# Substitutions in a nanobody against a Microbacterium HIRAN domain-containing protein

The nanobody covered a patch of helices and loops on a HIRAN domain-containing protein from Microbacterium. This surface offered exposed backbone around two consecutive glycines, a nearby aspartate, and a tyrosine and proline toward the end of the chain. All structures and outcomes here were computed, with no measured affinities behind them.

Target sequence: MPIWWERVRHLLSMSALDHSALPDLRELASTRVRVKGTQYRVHDPERGLAGDRLYVLRREPGNRRDPSAIAVYAEGRSIGYVSTVRAERMAPLLDQLGGAALVNGVGADADSIRLWVDLPEEDALRGFVRSYEPV

Starting nanobody: EVQLVESGGGLVQAGGSLRLSCAASGSISNVNIMRWYRQAPGKQRELVASISIIDYILYVDSVKGRFTISRDNAENTLYLQMNSLKPEDTAVYYCWDLRASSRYTTYWGQGTQVTVSS

Co-folded model of the target and the binder:
Amino acid sequence: MPIWWERVRHLLSMSALDHSALPDLRELASTRVRVKGTQYRVHDPERGLAGDRLYVLRREPGNRRDPSAIAVYAEGRSIGYVSTVRAERMAPLLDQLGGAALVNGVGADADSIRLWVDLPEEDALRGFVRSYEPV
Amino acid sequence: EVQLVESGGGLVQAGGSLRLSCAASGSISNVNIMRWYRQAPGKQRELVASISIIDYILYVDSVKGRFTISRDNAENTLYLQMNSLKPEDTAVYYCWDLRASSRYTTYWGQGTQVTVSS
Repeated sequence: MPIWWERVRHLLSMSALDHSALPDLRELASTRVRVKGTQYRVHDPERGLAGDRLYVLRREPGNRRDPSAIAVYAEGRSIGYVSTVRAERMAPLLDQLGGAALVNGVGADADSIRLWVDLPEEDALRGFVRSYEPV
Repeated sequence: EVQLVESGGGLVQAGGSLRLSCAASGSISNVNIMRWYRQAPGKQRELVASISIIDYILYVDSVKGRFTISRDNAENTLYLQMNSLKPEDTAVYYCWDLRASSRYTTYWGQGTQVTVSS
């Protein structure tokens, strides 16, 4: 059995993290998808903000329901998740990038509860990950 | 011109412990990922452990529970604590880092020999 005893406890607060040190995926070819689970995590001010936003994808390997889980953060708060199907394919790649990366997000329109994130397409993400392989 | 210098290798009996250090010539506070790799004679180099700037830590299955990766930003040093060593851990161990600046530059150390006798 793998021992994961300290990994989650040692993660930095996303609100204190210097985003310039994270991998930046915002220029990669991407598909805009809905952020899942937002009705339990998004407060009214976040729902009223339209336009492009800086989101962070963060791995949650300790998630009991889904070891491949990828949380979506806005301004240091978890706002939801990548779908399970997409997370299963993306999680190993995000692990190779160090567990977190910057992506573009779109806030809700005034009358909407839906939030969106631009997820890099798999081929583009694999190409980006090659820069993290030893030469 | 970043330099990474490994130390702490040597000869140890099975069941023993060693602590490897990787001293960086500059700050590691903005290094995106640091890793330990190892290469045994006649084998391909393999990842051993990885730690990122958010302290996201990964281990290869063969070392989980026995090895611990850590870093000390104040001393610009990466560590690998190796416990319960086995003969199959015999290899040259290399420090590696990746700087996520504008070019994603990578650097290697020279390696340190670890030999575990039965």

Numbering runs sequentially along each chain, without an antibody scheme. Initially, CDR2 lay over target Asp95, Gly98 and Gly99, CDR1 and CDR3 met at target Tyr132, and the framework covered target Pro134. Each mutant was compared with its parent, the best design up to that point.

## 1. Ser52Asn, Tyr56Glu, Tyr104Arg

This mutant was predicted to be strongly deleterious. In the parent's CDR2, Ser52 hydrogen-bonded to the backbone of target Gly98, and Tyr56 to target Asp95. In CDR3, Tyr104 rested against target Phe128 and Tyr132. No reliable binding pose emerged, though repulsion between the new glutamate and target Asp95 was one plausible cause.

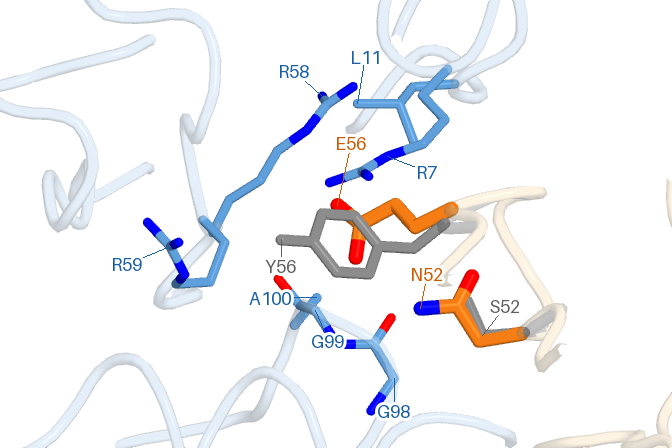
Tyr56Glu and Ser52Asn on the parent's pose, with old side chains gray, new ones orange, and target residues including Arg59 and Gly98 blue. Each close-up shows one of several predicted models, with close polar atoms joined by dashes; the discussion ignores those that don't recur across predictions.

## 2. Ile33Val, Tyr56Glu, Leu58Phe

These substitutions were also predicted to be highly deleterious. Ile33 in CDR1 had contacted target Leu97, Gly98 and Tyr132, while Leu58 in CDR2 touched target Asp95. The mutant could not be placed confidently. Its glutamate was again suspect, but was not tested alone.

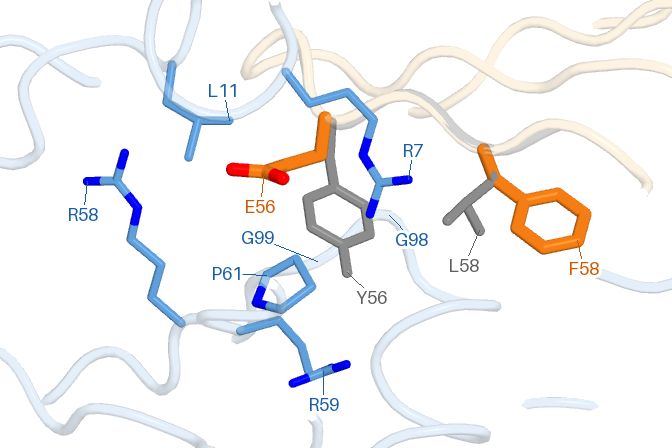
Tyr56Glu and Leu58Phe overlaid on the parent's pose near target Arg59, Pro61 and Gly98.

## 3. Ser52Thr, Ile57Ser

The prediction for this CDR2 pair was sharply deleterious. Thr52 still touched target Gly98 but lost the hydrogen bond, and position 57 had no stable contact before or after. The nanobody shifted, breaking bonds from Asn32 to target Tyr132 and from Arg35 to target Gln96. Threonine's extra methyl may have fitted poorly against the target backbone.

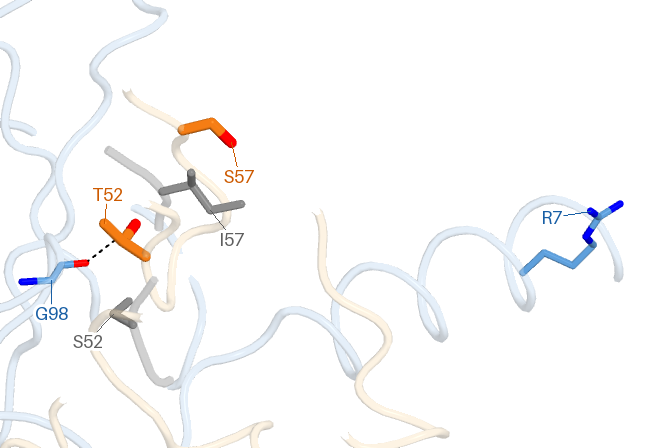
Ser52Thr and Ile57Ser with target Arg7 and Gly98.

## 4. Ile33Leu, Ile53Met

Together, these were predicted to be severely deleterious. Leu33 kept only target Tyr132, with which Trp96 in CDR3 lost contact. In CDR2, Met53 settled against target Ala21 and Leu22, which isoleucine had merely grazed. That added packing apparently did not offset the losses.

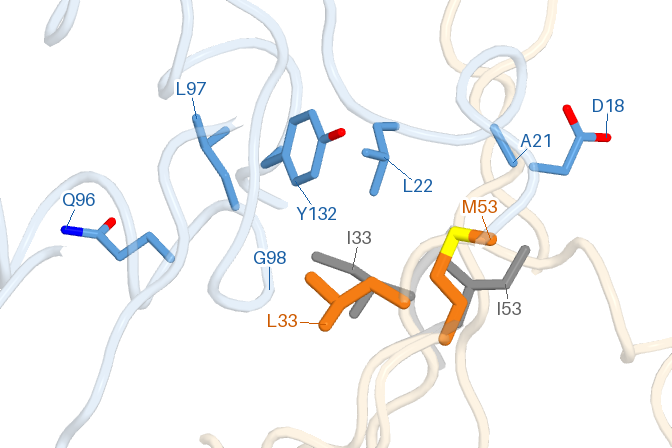
Ile53Met and Ile33Leu with target Ala21, Leu22 and Tyr132.

## 5. Arg35Met, Asp55Thr, Tyr56Val

A large deleterious effect was predicted, and the pose was uncertain. Arg35 in CDR1 had bonded to the backbone of target Gln96 and Tyr132, which methionine's side chain cannot do. Valine probably covered less surface than Tyr56, while Asp55 in CDR2 had only brushed target His10 and Leu11.

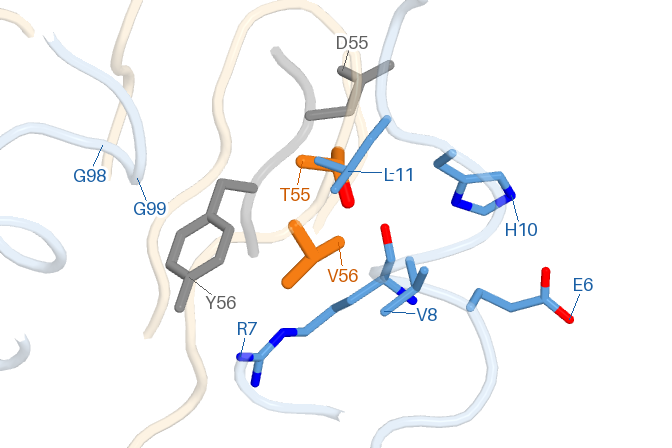
Tyr56Val and Asp55Thr on the parent's pose near target His10, Leu11 and Gly98.

## 6. Asn32Tyr, Ile54Tyr, Tyr104Phe

This aromatic trio was predicted to be very deleterious. Asn32 in CDR1 had hydrogen-bonded to target Ala21 and Tyr132, and Ile54 in CDR2 had touched target Leu17 and Gly99. Two bulky rings may have crowded these sites, but there was no dependable pose to check.

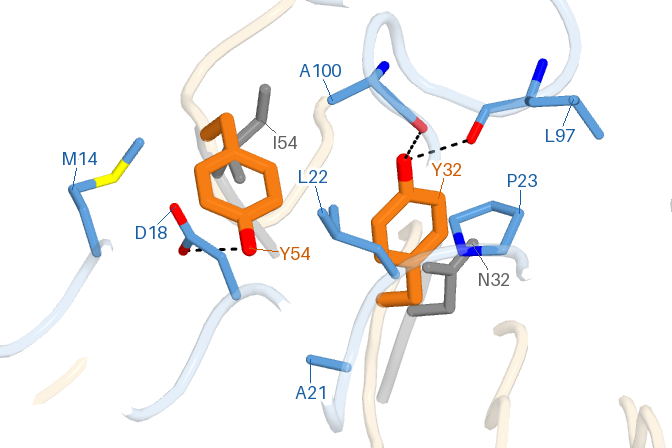
Asn32Tyr and Ile54Tyr with target Ala21, Pro23 and Leu97.

## 7. Asn32His, Ser52Arg

The pair came out as strongly deleterious in the prediction, without a convincing pose. Both substitutions enlarged small polar residues that had bonded to backbone, at target Ala21 and Gly98 respectively. Such bonds depend on distance and angle, so polarity alone was probably insufficient.

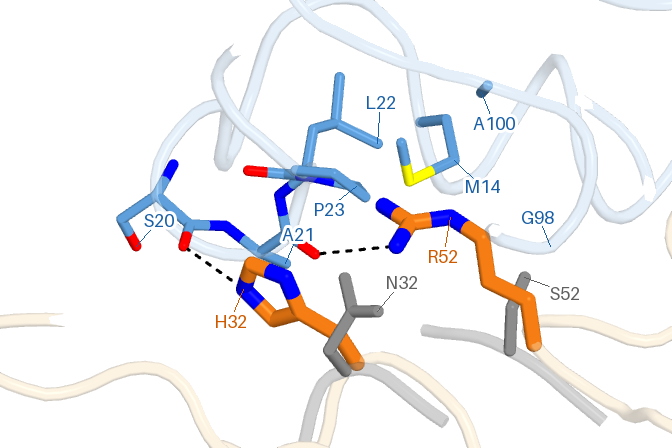
Asn32His and Ser52Arg with target Ala21 and Gly98.

## 8. Asn32Ile, Ile54Phe

This mutant was predicted to be highly deleterious. Isoleucine removed the hydrogen-bonding amide at position 32, and phenylalanine added bulk where Ile54 had met target Leu17 and Gly99. With the pose unresolved, either could have been responsible.

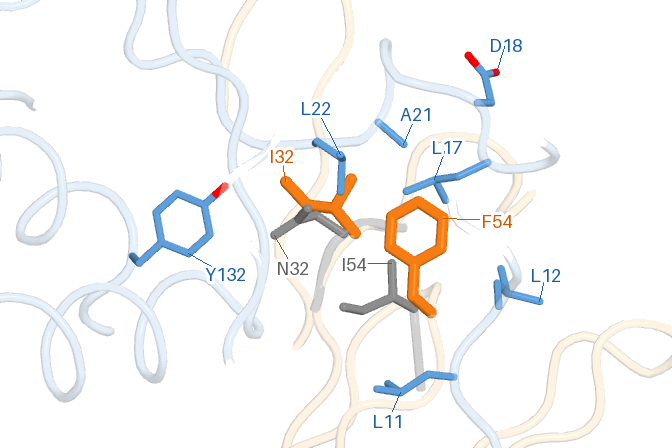
Ile54Phe and Asn32Ile on the parent's pose near target Leu17, Ala21 and Tyr132.

## 9. Trp96Tyr, Leu98Arg

Changing these CDR3 residues was predicted to be severely deleterious. Both had leaned on target Tyr132. A smaller ring and a new charge may have spoiled that nonpolar packing, although the mutant's own contacts could not be established.

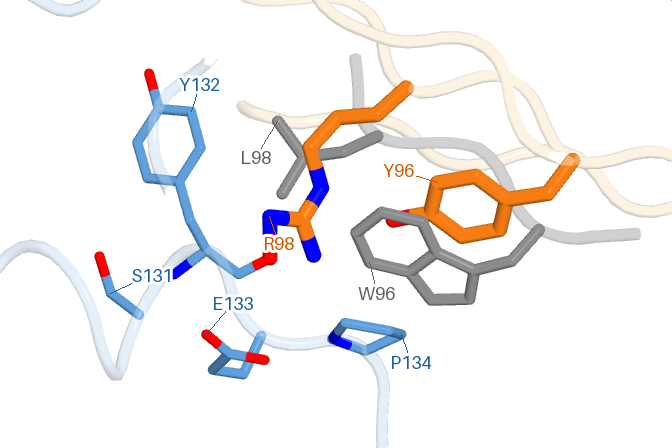
Leu98Arg and Trp96Tyr with target Tyr132 and Pro134.

## 10. Ile33Leu, Tyr56Trp

The computed effect was strongly deleterious. Trp56 retained target Pro61 and Asp95, but lost tyrosine's hydrogen bond and its contacts with target Arg59, Gly98 and Gly99. Leu33 touched only target Gly98. The nanobody moved, perhaps to accommodate the larger ring: Ile54 reached target Arg58, but Asn32 lost target Tyr132 and Arg35 lost target Gln96.

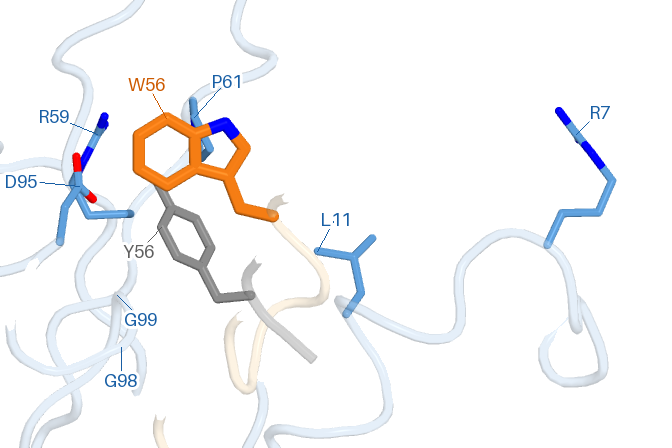
Tyr56Trp with target Arg59, Pro61 and Asp95.

## 11. Ile28Leu, Leu58Asn

These two were predicted to be very deleterious. Ile28 in CDR1 had made no lasting contact, and Leu58 had rested only on target Asp95. The mutant had no trustworthy pose, and those sparse contacts did not explain so large an effect.

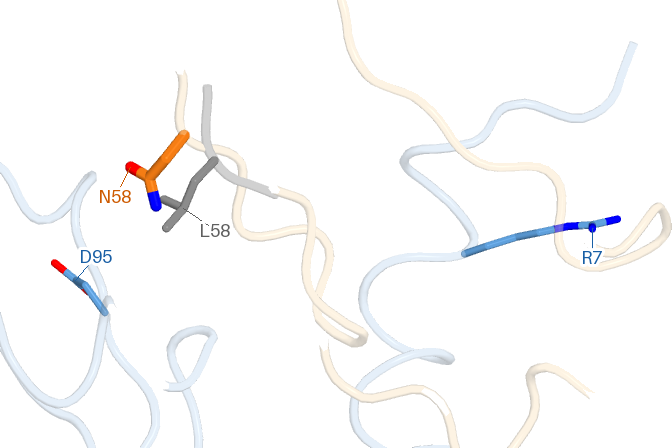
Leu58Asn with target Arg7 and Asp95.

## 12. Ile33Ala, Tyr56Asn, Ile57Phe

The prediction was again highly deleterious, with no clear placement. Shrinking residues 33 and 56 probably removed packing around target Gly98, which both had touched. Ile57 had no regular target partner.

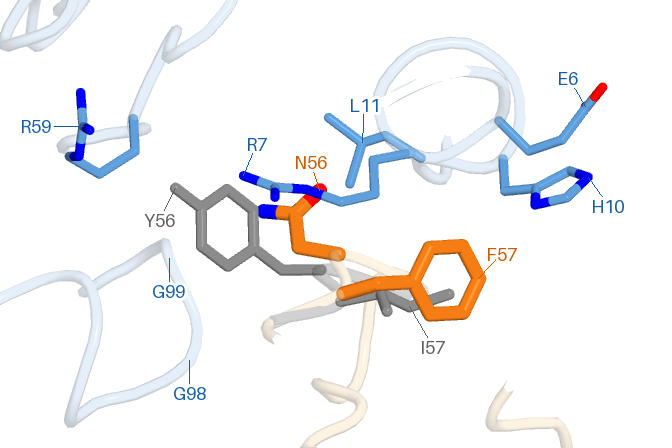
Tyr56Asn and Ile57Phe on the parent's pose near target Arg59, Gly98 and Gly99.

## 13. Ile33Leu, Tyr56Leu, Tyr104Arg

This combination was predicted to be beneficial and became the parent. Leu33 preserved isoleucine's contacts, while Leu56 kept target Pro61 and Asp95 without tyrosine's hydrogen bond. Arg104 lay against target Tyr132 and gained a hydrogen bond to target Ser131. Elsewhere, Asn32 exchanged its earlier bonds for one to the backbone of target Leu97, and Ile54 reached target Arg58.

Ile33Leu and Tyr104Arg had each appeared in deleterious mutants, so a poor combination did not rule out its parts. Equally, no single substitution could take the credit here.

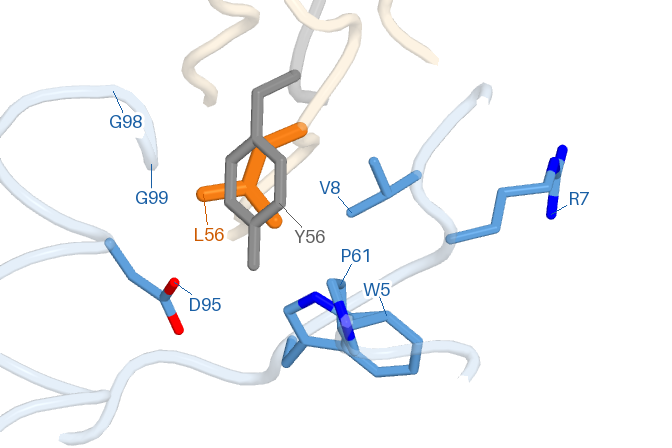
Tyr56Leu with target Pro61, Asp95 and Gly98.

## 14. Leu98Ile, Ser101Asp

A beneficial effect was predicted for this CDR3 pair, and both were carried forward. Ile98 stayed against target Tyr132, whereas Asp101 had no persistent contact where serine had skimmed target Ser20. Arg35 regained its bond to the backbone of target Tyr132, while Leu33 lost target Leu97 and Gly98. These mixed changes did not clearly explain the gain.

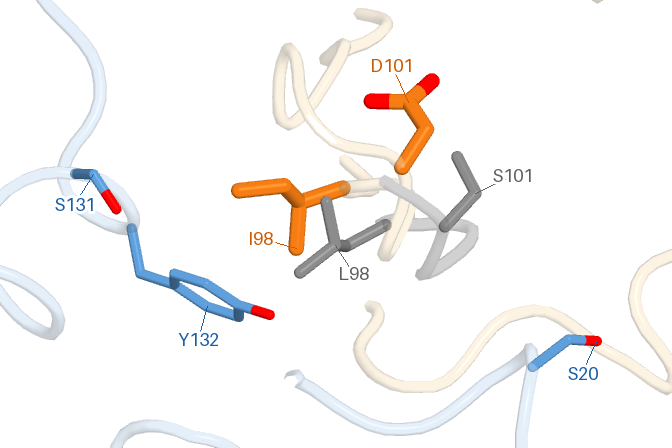
Leu98Ile and Ser101Asp with target Ser20, Ser131 and Tyr132.

## 15. Asn32Ile, Ile54Met, Ile98Val

Against the new parent, this mutant was predicted to be strongly deleterious. Asn32 had touched target Pro23 and bonded to target Leu97, Ile54 had fitted against target Arg58, Gly99 and Ala100, and Ile98 had met target Tyr132. No credible pose remained, and losing the amide was again a possible cause.

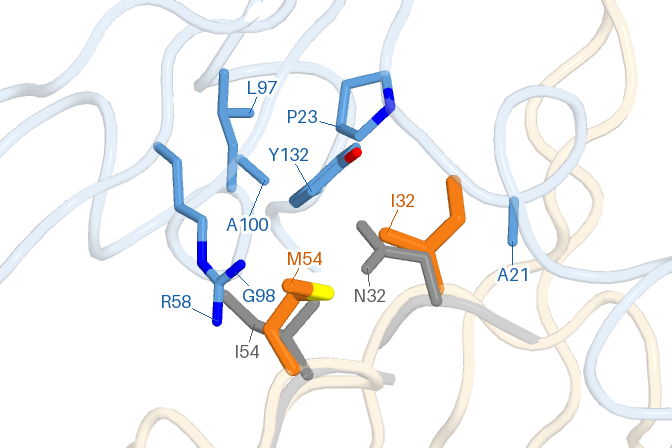
Ile54Met and Asn32Ile with target Pro23, Arg58 and Leu97.

## 16. Ile53Trp, Arg104Val

These substitutions were predicted to be severely deleterious. Val104 hardly reached target Ser131 and Tyr132, losing the hydrogen bond and the contact with target Phe128, which suggested that arginine's length and polar tip mattered. However, Trp53 also traded target Leu17 for target Ala21, and the nanobody's Ile54 and Ala100 both lost packing.

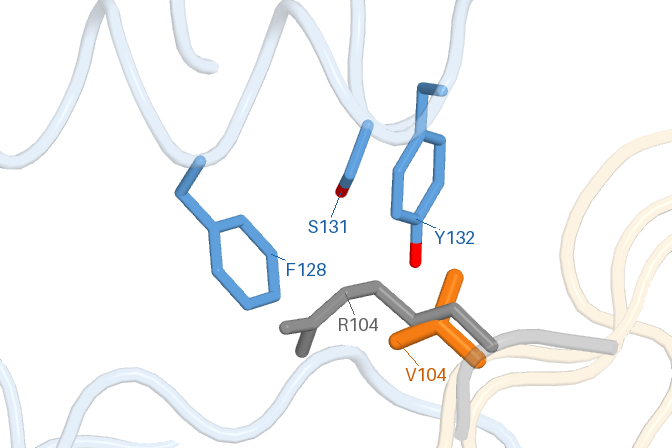
Arg104Val with target Phe128, Ser131 and Tyr132.

## 17. Leu33Ile, Arg35Asn, Leu58Ser

The modelled outcome was highly deleterious, and the pose unreliable. Asparagine was probably too short to replace Arg35's bonds to target Gln96 and Tyr132, and serine offered less surface to target Asp95. Position 33, beside target Tyr132, simply returned to its starting residue.

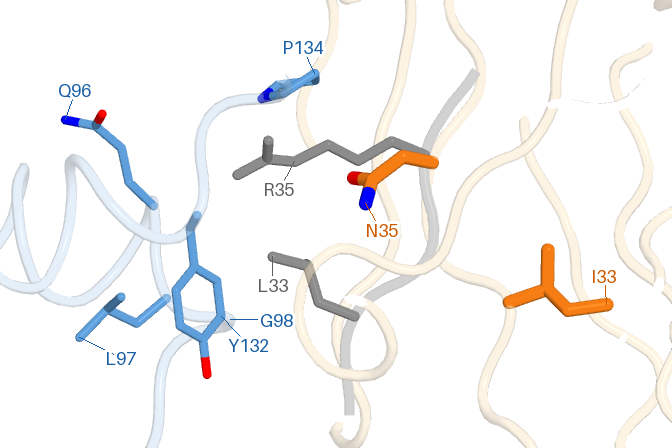
Leu33Ile and Arg35Asn on the parent's pose near target Gln96 and Tyr132.

## 18. Asn32Leu, Leu56Tyr

This pair was predicted to be deleterious, though less so than the earlier losses. Tyr56 recovered its broad packing and its bond to target Asp95. Leu32 touched target Leu22 and Tyr132 but gave up the bond to target Leu97, while Ile53 and Ile54 lost packing. Richer contacts at one position apparently did not compensate.

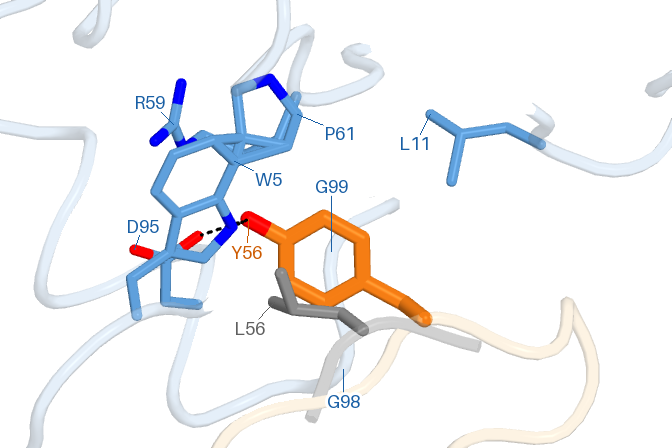
Leu56Tyr with target Arg59, Pro61 and Asp95.

## What this target wanted from a binder

Mutant 14 was the best overall and was predicted to be far better than the start. It carried Ile33Leu, Tyr56Leu, Leu98Ile, Ser101Asp and Tyr104Arg.

Final nanobody: EVQLVESGGGLVQAGGSLRLSCAASGSISNVNLMRWYRQAPGKQRELVASISIIDLILYVDSVKGRFTISRDNAENTLYLQMNSLKPEDTAVYYCWDIRADSRRTTYWGQGTQVTVSS

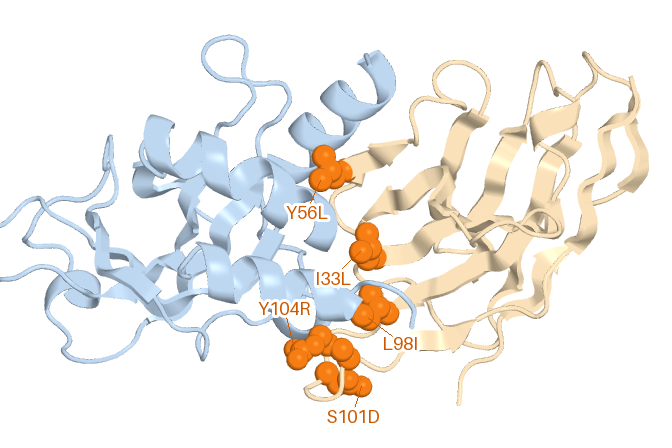
The final complex, with the target pale blue, the nanobody pale orange and substituted side chains as orange spheres.

The predictions favored nonpolar packing around target Tyr132, supplied by the nanobody's Leu33, Trp96 and Ile98, with framework Tyr37 and Trp108 over target Pro134. They also favored polar side chains of suitable length: Asn32, Arg35 and Ser52 for exposed target backbone, and Arg104 for target Ser131. In CDR2, aliphatic Ile54, Leu56 and Leu58 suited the surface around target Asp95 and the glycine pair.

Because substitutions always came in groups, these preferences remained inferences. The predictions disfavored every mutant that replaced Asn32, Arg35, Ser52, Ile54 or Leu58, as well as those with a larger residue at 53, glutamate or tryptophan at 56, or valine at 104. They favored keeping the backbone-binding residues intact while adjusting the packing around them.